Interviewer: The target is a DUF3052 domain-containing protein from the Terrabacteria group, with this sequence: MDASVIKKLQFKSGTKAAVLNAPPGYVDESIPVSESLTGAAGQSLDFVQVFVRNAGDLARVIPEVQKALKHDGLLWISYPKGSSKVKTDLNRDILWKEMEQYHLLGVSLVSIDETWSAMRFRPADKVGSSP

The binder is a nanobody that starts as: QVQLVESGGGMVQPGGSLRLSCAASGFTLSDYVNSWVRRAPGKGPEWVSTIYRSGNITSYADSVKGRFTISRDNAKNTLYLQMNSLKPEDTALYYCTALGMSLRNDGLSPIDYWGQGTQVTVSS

Predicted structure:
Amino acid sequence: MDASVIKKLQFKSGTKAAVLNAPPGYVDESIPVSESLTGAAGQSLDFVQVFVRNAGDLARVIPEVQKALKHDGLLWISYPKGSSKVKTDLNRDILWKEMEQYHLLGVSLVSIDETWSAMRFRPADKVGSSP
Amino acid sequence: QVQLVESGGGMVQPGGSLRLSCAASGFTLSDYVNSWVRRAPGKGPEWVSTIYRSGNITSYADSVKGRFTISRDNAKNTLYLQMNSLKPEDTALYYCTALGMSLRNDGLSPIDYWGQGTQVTVSS
Repeated sequence: MDASVIKKLQFKSGTKAAVLNAPPGYVDESIPVSESLTGAAGQSLDFVQVFVRNAGDLARVIPEVQKALKHDGLLWISYPKGSSKVKTDLNRDILWKEMEQYHLLGVSLVSIDETWSAMRFRPADKVGSSP
Repeated sequence: QVQLVESGGGMVQPGGSLRLSCAASGFTLSDYVNSWVRRAPGKGPEWVSTIYRSGNITSYADSVKGRFTISRDNAKNTLYLQMNSLKPEDTALYYCTALGMSLRNDGLSPIDYWGQGTQVTVSS
């Protein structure tokens, strides 16, 4: 994860963070993140990024992320771009709709690289703040 | 012109019921995530309930679960909030909202429409 991506994802120094299912080379020793949710029970994490390759990955991982991430903590779901070689049943609109069952609303979309996009999700009670 | 218009507010005794309506014009309500938000005297906005685009998924603040029911009539392009077992703490200005996202070159941009609000007053 390079400096441009860190800024796009609003990742801050000192953050309690996990990055799950990342492609090789995305997480290295210079980045202080966990690659698992171990020890994060009780919604203690400030940041989670999850790489998913299909809708089945969401069902396996999102309930566990919700146990580990603070309410309205930074949640990014990374999925393959339509232009990538990665086979997937996900796109922007499908992902946005699939996350509704977890009461999470997509609020931002960024490019990670040529293969991956990331969408930020927030709890419904935190979206649409004022007139 | 896009517009959300709330109605059905009023004065009611504790334990009473009211049904709020929100008529949308200039857009299709079910293309958006719809919420009720309330503002009590001297307080900031408090989320009450959300109905998602499919209409089969809803969520509620803990303070209203079991007492309030959000629903949407897509044919009438109207959002509802059925409020039962009302308490003095439910006294507030109730707003209807619609949230959508538009794609731009820099990613998603939120669209957040609000009505003018309808007053609910619960007192003996």

How does it sit?

Designer: Across a patch of helix and strand. In its CDR2 loop, Tyr52 lies against target Glu100, His103 and Leu105, and Arg53 forms a salt bridge with that glutamate. CDR3 covers target Trp96 and nearby strand residues, while the framework meets the target's C-terminal stretch. All structures and binding effects here are computed predictions, not measurements. Numbering runs sequentially along each chain, without an antibody scheme.

Interviewer: What does R53P do to the arginine's hold on target Trp96 and Glu100?

Designer: It is predicted to diminish binding, and the mutant has no reliable placement. Proline lacks the positive charge and restricts the backbone, and either could matter. The start remains the running best.

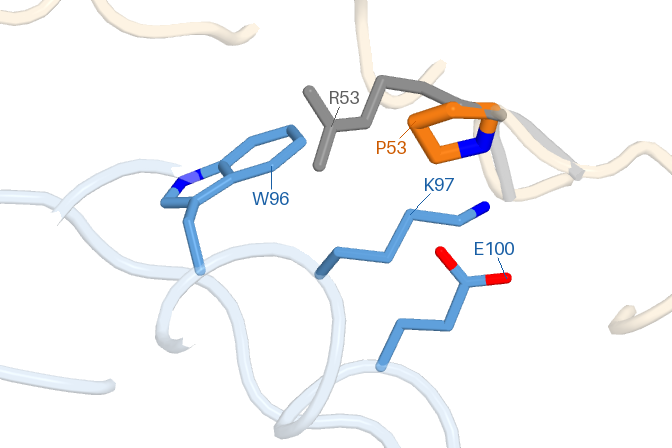
R53P near target Trp96, Lys97 and Glu100, with the old side chain gray, the new one orange and target residues blue. Only one of the repeated predictions is pictured each time, with dashes for its possible hydrogen bonds; only those that persist from model to model count as bonds in the text.

Interviewer: And R53Y+I57S, which also changes a CDR2 isoleucine resting on target Glu100 and Gln101?

Designer: That ranks lower, with no dependable pose. Losing the salt bridge or the isoleucine's packing could be responsible, but the two can't be separated.

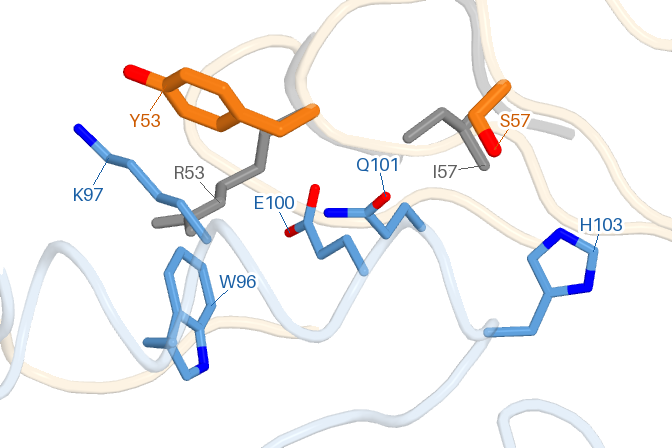
R53Y+I57S beside target Trp96, Glu100 and Gln101.

Interviewer: R53G+I57Y+M101Q+D112T extends to CDR3, where Met101 touches target Trp96, Gly106 and Val107, and Asp112 grazes target Gly128 and Ser129.

Designer: Predicted binding is weaker, and the placement is uncertain. Glycine removes the charged side chain and glutamine brings polarity to a hydrophobic patch, both plausible costs.

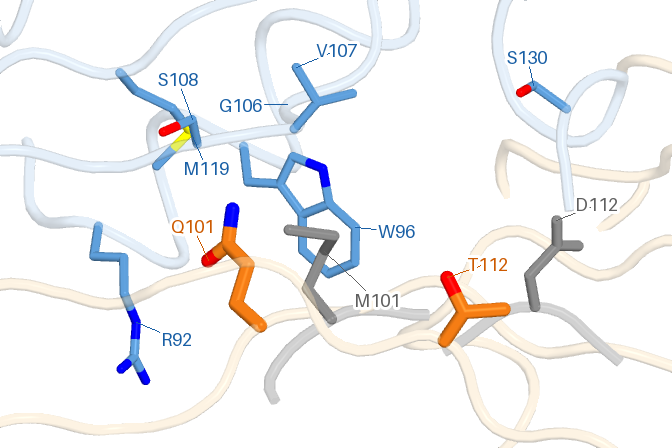
M101Q and D112T with target Trp96, Gly106, Val107 and Ser130.

Interviewer: What about L99Y, at a CDR3 leucine that touches target Val127?

Designer: It brings a large predicted gain and becomes the running best. Tyr99 keeps that contact, reaches target Trp96 and Leu105, and hydrogen-bonds to the backbone of target Gly106. The ring probably fills space that leucine leaves open, with the hydroxyl anchoring it. Binder Tyr52 also gains a hydrogen bond to target His103 and replaces binder Thr50 against target Ala124.

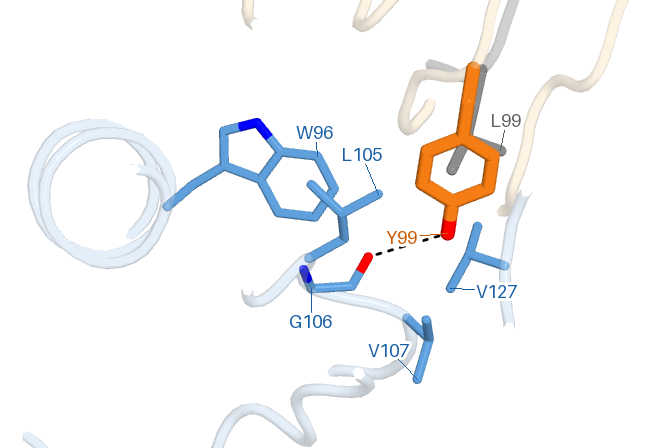
L99Y among target Trp96, Leu105, Gly106 and Val127.

Interviewer: Y52W+S59P changes that hydrogen-bonding CDR2 tyrosine and a serine that also meets target His103. How does it fare?

Designer: Predicted affinity decreases sharply, and no convincing pose emerges. Tryptophan may be too bulky for the tyrosine's site, or proline may distort the end of CDR2.

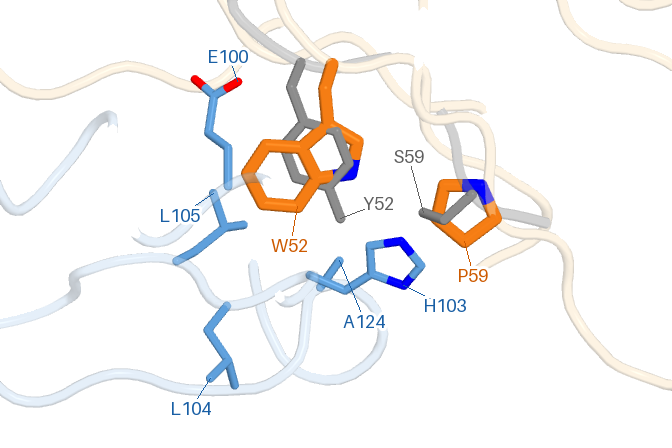
Y52W+S59P near target Glu100, His103, Leu105 and Ala124.

Interviewer: Take M101L. The methionine now lies against target Trp96 and Val107.

Designer: Predicted binding is essentially unchanged, so methionine stays. Leucine keeps target Trp96 and trades Val107 for Gly106, suggesting that either hydrophobic side chain can cover this spot.

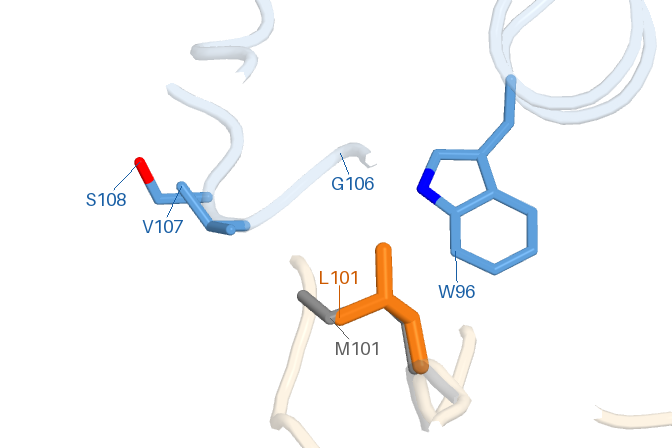
M101L beside target Trp96, Gly106 and Val107.

Interviewer: S59H+Y99W+M101I+G107L alters the binder's contacts with target His103, Gly106 and Trp96, plus a CDR3 glycine with no lasting contact.

Designer: The mutant ranks lower. His59 still meets target His103, Ile101 touches target Trp96 and Gly106, and Leu107 finds no steady partner. Trp99 packs broadly but lacks the bond to the target backbone. That loss is a likely contributor, though it isn't isolated.

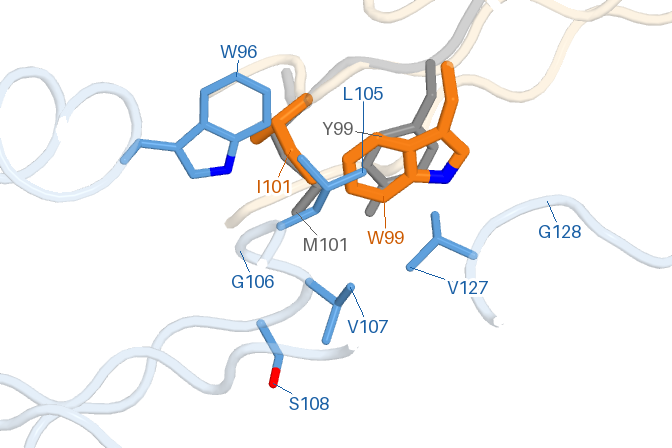
Y99W and M101I with target Trp96, Leu105, Gly106 and Val127.

Interviewer: How about R53H+S109T? Arg53 has its contacts with target Trp96 and Glu100, while Ser109 in CDR3 has none that persist.

Designer: The pair is predicted to boost binding, and both are carried forward. His53 nestles against target Trp96, Lys97 and Glu100, hydrogen-bonding to the glutamate through both side chain and backbone. A compact polar ring may sit more comfortably beside the lysine than a positive arginine does. Thr109 makes no steady contact, so histidine is the likelier cause.

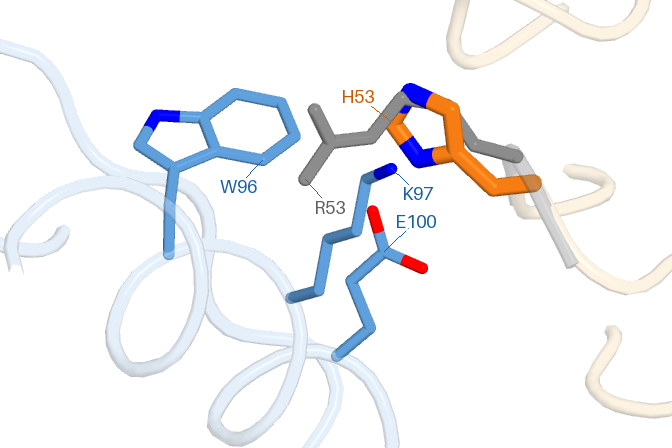
R53H next to target Trp96, Lys97 and Glu100.

Interviewer: What does M101L do in this background, where methionine touches just target Trp96?

Designer: It ranks about level and isn't kept. Leucine adds target Gly106, and framework Tyr95 and Trp114 pick up target Pro131 and Ser129, respectively. Extra contacts need not mean a predicted gain.

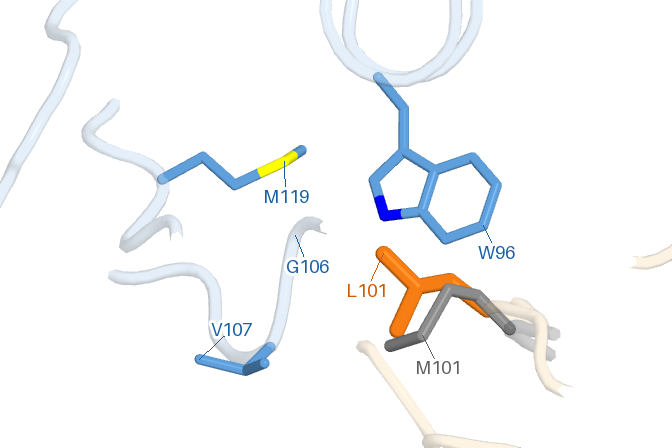
M101L with target Trp96, Gly106, Val107 and Met119.

Interviewer: Consider I57R+M101L+L108I+D112L. On the target side, Ile57 meets Gln101, Met101 meets Trp96, CDR3's Leu108 spans Arg92, Ser108 and Leu109, and Asp112 brushes Ser130.

Designer: Predicted affinity increases, and all four join the running best. Arg57 keeps target Gln101, Leu101 covers target Trp96 and Gly106, and Ile108 holds target Ser108 and Leu109. Leu112 skims target Val127, Gly128 and Ser130. Elsewhere, binder Leu103 takes up target Arg92, and framework Val37 reaches target Ser129. CDR3 may fit more snugly overall, but no single mutation can take the credit.

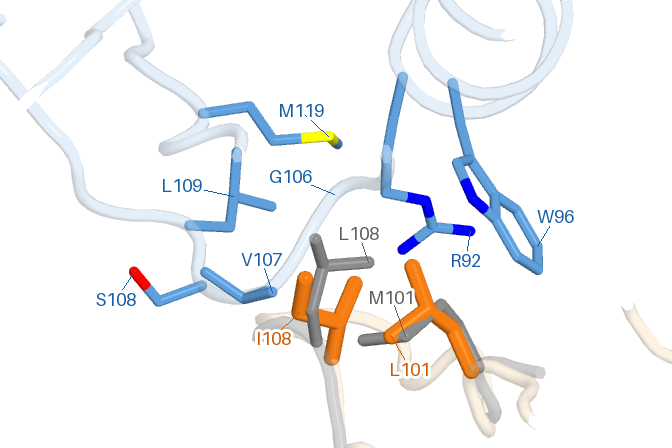
L108I and M101L near target Arg92, Trp96, Ser108 and Leu109.

Interviewer: H53M+N56G replaces the histidine bonded to target Glu100 and a CDR2 asparagine with no stable contact. What follows?

Designer: A predicted loss. Met53 retains target Trp96 and its own backbone bond to Glu100, but gives up the side-chain bond and the Lys97 contact. Those probably outweigh the new packing of binder Arg57 on target Glu100.

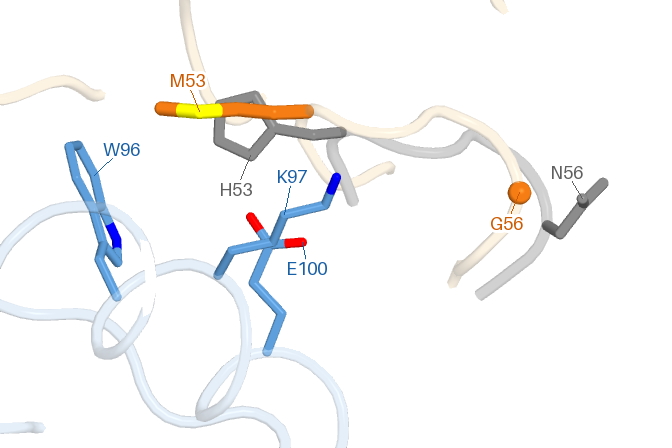
H53M+N56G with target Trp96, Lys97 and Glu100.

Interviewer: And Y52F+H53R+G100Q+I108F? The CDR2 pair bonds to target His103 and Glu100. In CDR3, Gly100 grazes target Trp96, and Ile108 rests on target Ser108 and Leu109.

Designer: Predicted binding is much weaker, with no trustworthy pose. Enlarging two CDR3 residues could crowd the interface while CDR2's hydrogen bonding is disturbed, but that is conjecture.

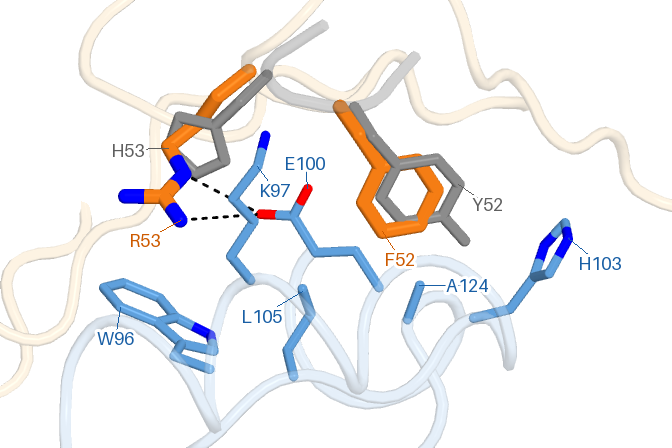
Y52F and H53R beside target Trp96, Glu100, His103 and Leu105.

Interviewer: S59T+Y99H+L101H+L103A changes residues that contact target His103, Leu105, Trp96 and Arg92, respectively, including the tyrosine bonded to target Gly106.

Designer: It ranks far lower and can't be placed with confidence. The histidines may be too polar for this patch, and His99 may fall short of the backbone that tyrosine reaches.

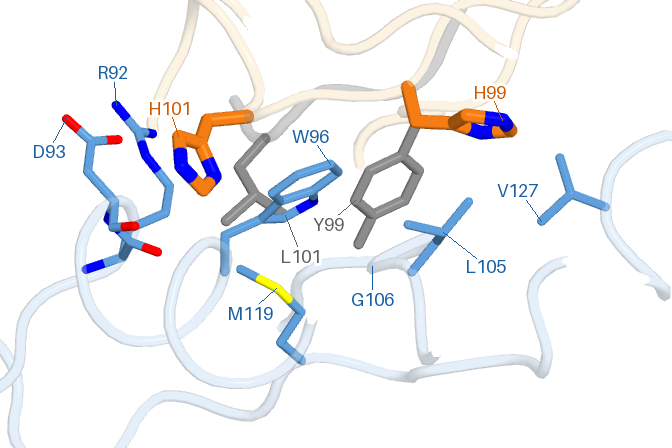
Y99H and L101H near target Trp96, Leu105 and Gly106, with the old binder laid onto the new pose.

Interviewer: What of V33A+D106G? Val33 in CDR1 leans on target Leu105, and Asp106 in CDR3 has no regular partner.

Designer: Together they are predicted to diminish binding. Ala33 still touches the leucine and the new glycine stays unengaged, but binder His53 loses target Lys97. Either thinner packing or a floppier CDR3 could explain it.

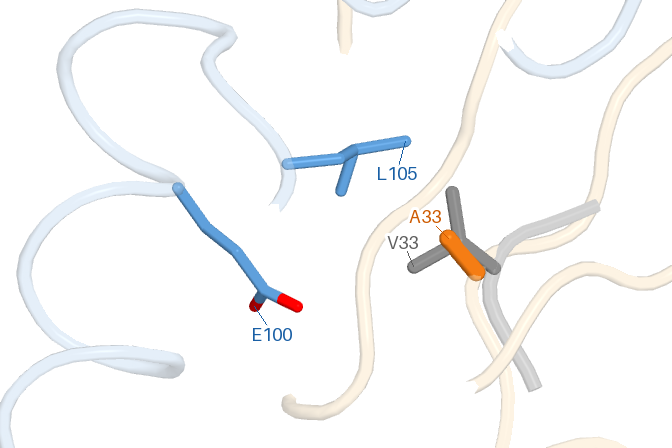
V33A beside target Glu100 and Leu105.

Interviewer: L29I+Y52F pairs a CDR1 leucine outside the interface with the tyrosine bonded to target His103.

Designer: Predicted affinity holds about steady, and neither mutation is adopted. Ile29 stays out of contact. Phe52 loses the hydrogen bond but preserves the ring's packing, and binder Arg57 now touches target His103. The ring therefore seems to matter more than its hydroxyl, and Y52F alone is unlikely to explain the earlier steep drop.

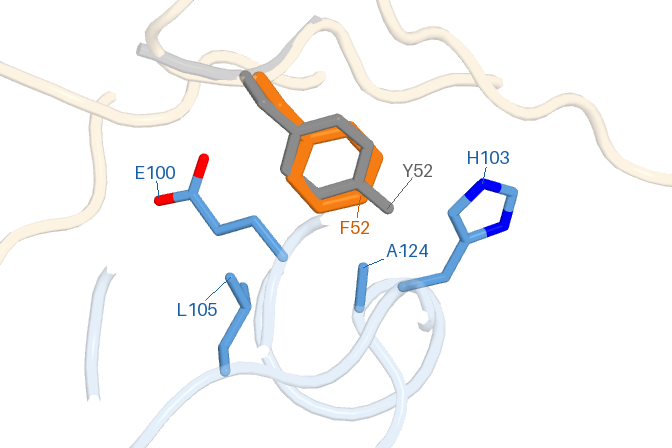
Y52F among target Glu100, His103, Leu105 and Ala124.

Interviewer: What happens with V33A by itself, shortening the side chain against target Leu105?

Designer: Predicted binding is weaker, so this mutation carries a cost without D106G. Alanine still reaches the leucine, but binder His53 again loses target Lys97, and framework Pro45 loses target Ser129. Valine's bulk may help seat the wider interface.

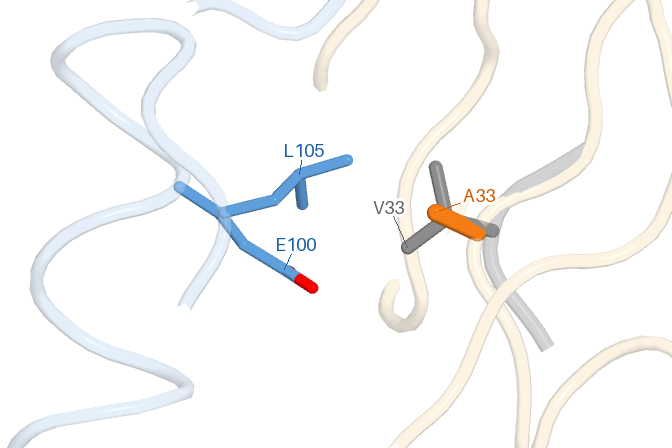
V33A alone, with target Glu100 and Leu105.

Interviewer: Then R57N+T58Y+Y99M+P110L? Arg57 meets target Gln101 and Tyr99 bonds to target Gly106, while Thr58 in CDR2 and Pro110 in CDR3 only brush target His103 and Val107.

Designer: This ranks lower, despite several new contacts. Asn57 bonds to target His103 and the Glu100 backbone, Leu110 settles on target Val107, and binder Asn105 and Ile108 gain contacts too. Tyr58 remains peripheral. Met99 keeps target Leu105 and Val127 but loses the backbone bond, while binder Tyr52 loses its hydrogen bond and target Ala124. As with tryptophan, the missing anchor at binder position 99 is a reasonable suspect.

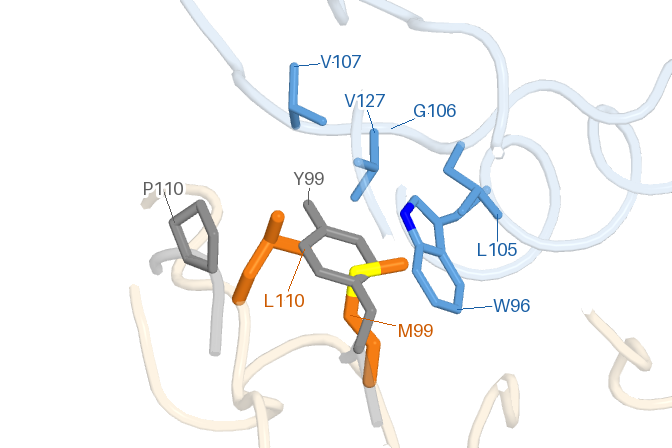
Y99M and P110L near target Leu105, Gly106, Val107 and Val127.

Interviewer: And N56G alone, at the CDR2 asparagine with no lasting contact?

Designer: There is no appreciable predicted change, so the running best stands. Glycine makes no steady contact either. This points to H53M as the source of the loss in H53M+N56G.

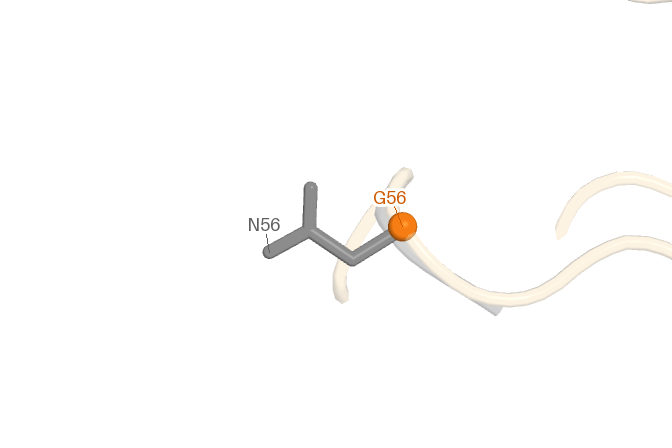
N56G, with no target residue close enough to be drawn.

Interviewer: Which design comes out best overall?

Designer: The one carrying R53H+I57R+L99Y+M101L+L108I+S109T+D112L. It ranks far higher than the start and has a confidently predicted interface. Its sequence is: QVQLVESGGGMVQPGGSLRLSCAASGFTLSDYVNSWVRRAPGKGPEWVSTIYHSGNRTSYADSVKGRFTISRDNAKNTLYLQMNSLKPEDTALYYCTAYGLSLRNDGITPILYWGQGTQVTVSS

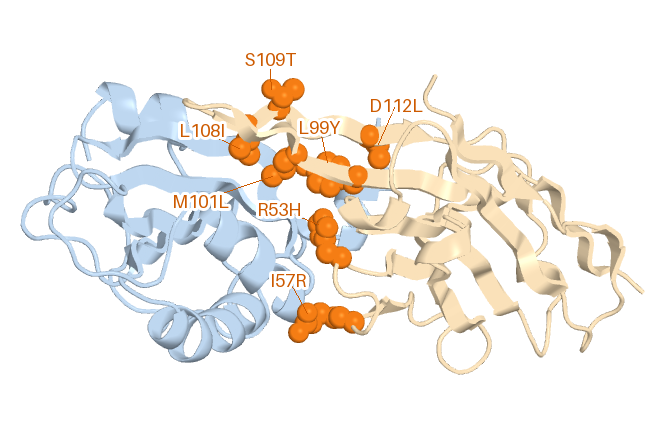
The whole final complex, with the target pale blue, the binder pale orange and side chains that differ from the start as orange spheres.

Interviewer: So what does this target want from a binder?

Designer: The predictions most clearly favor tyrosine at binder position 99, packing on target Leu105 and Val127 while bonding to the Gly106 backbone. In CDR2 they favor histidine at 53, against target Trp96, Lys97 and Glu100, and a tyrosine or phenylalanine ring at 52. Around these, they favor hydrophobic cover: Val33 on target Leu105, and leucine or methionine at 101 on target Trp96. Binder Arg57, Ile108 and Leu112 are supported only as part of a group.

They disfavor proline or methionine at 53 and alanine at 33. Every mutant that replaces Tyr99 or makes position 101 polar also ranks lower, as does the one with tryptophan at 52, though each carries other mutations. Overall, the predictions favor preserving this central fit over collecting extra contacts at its edges.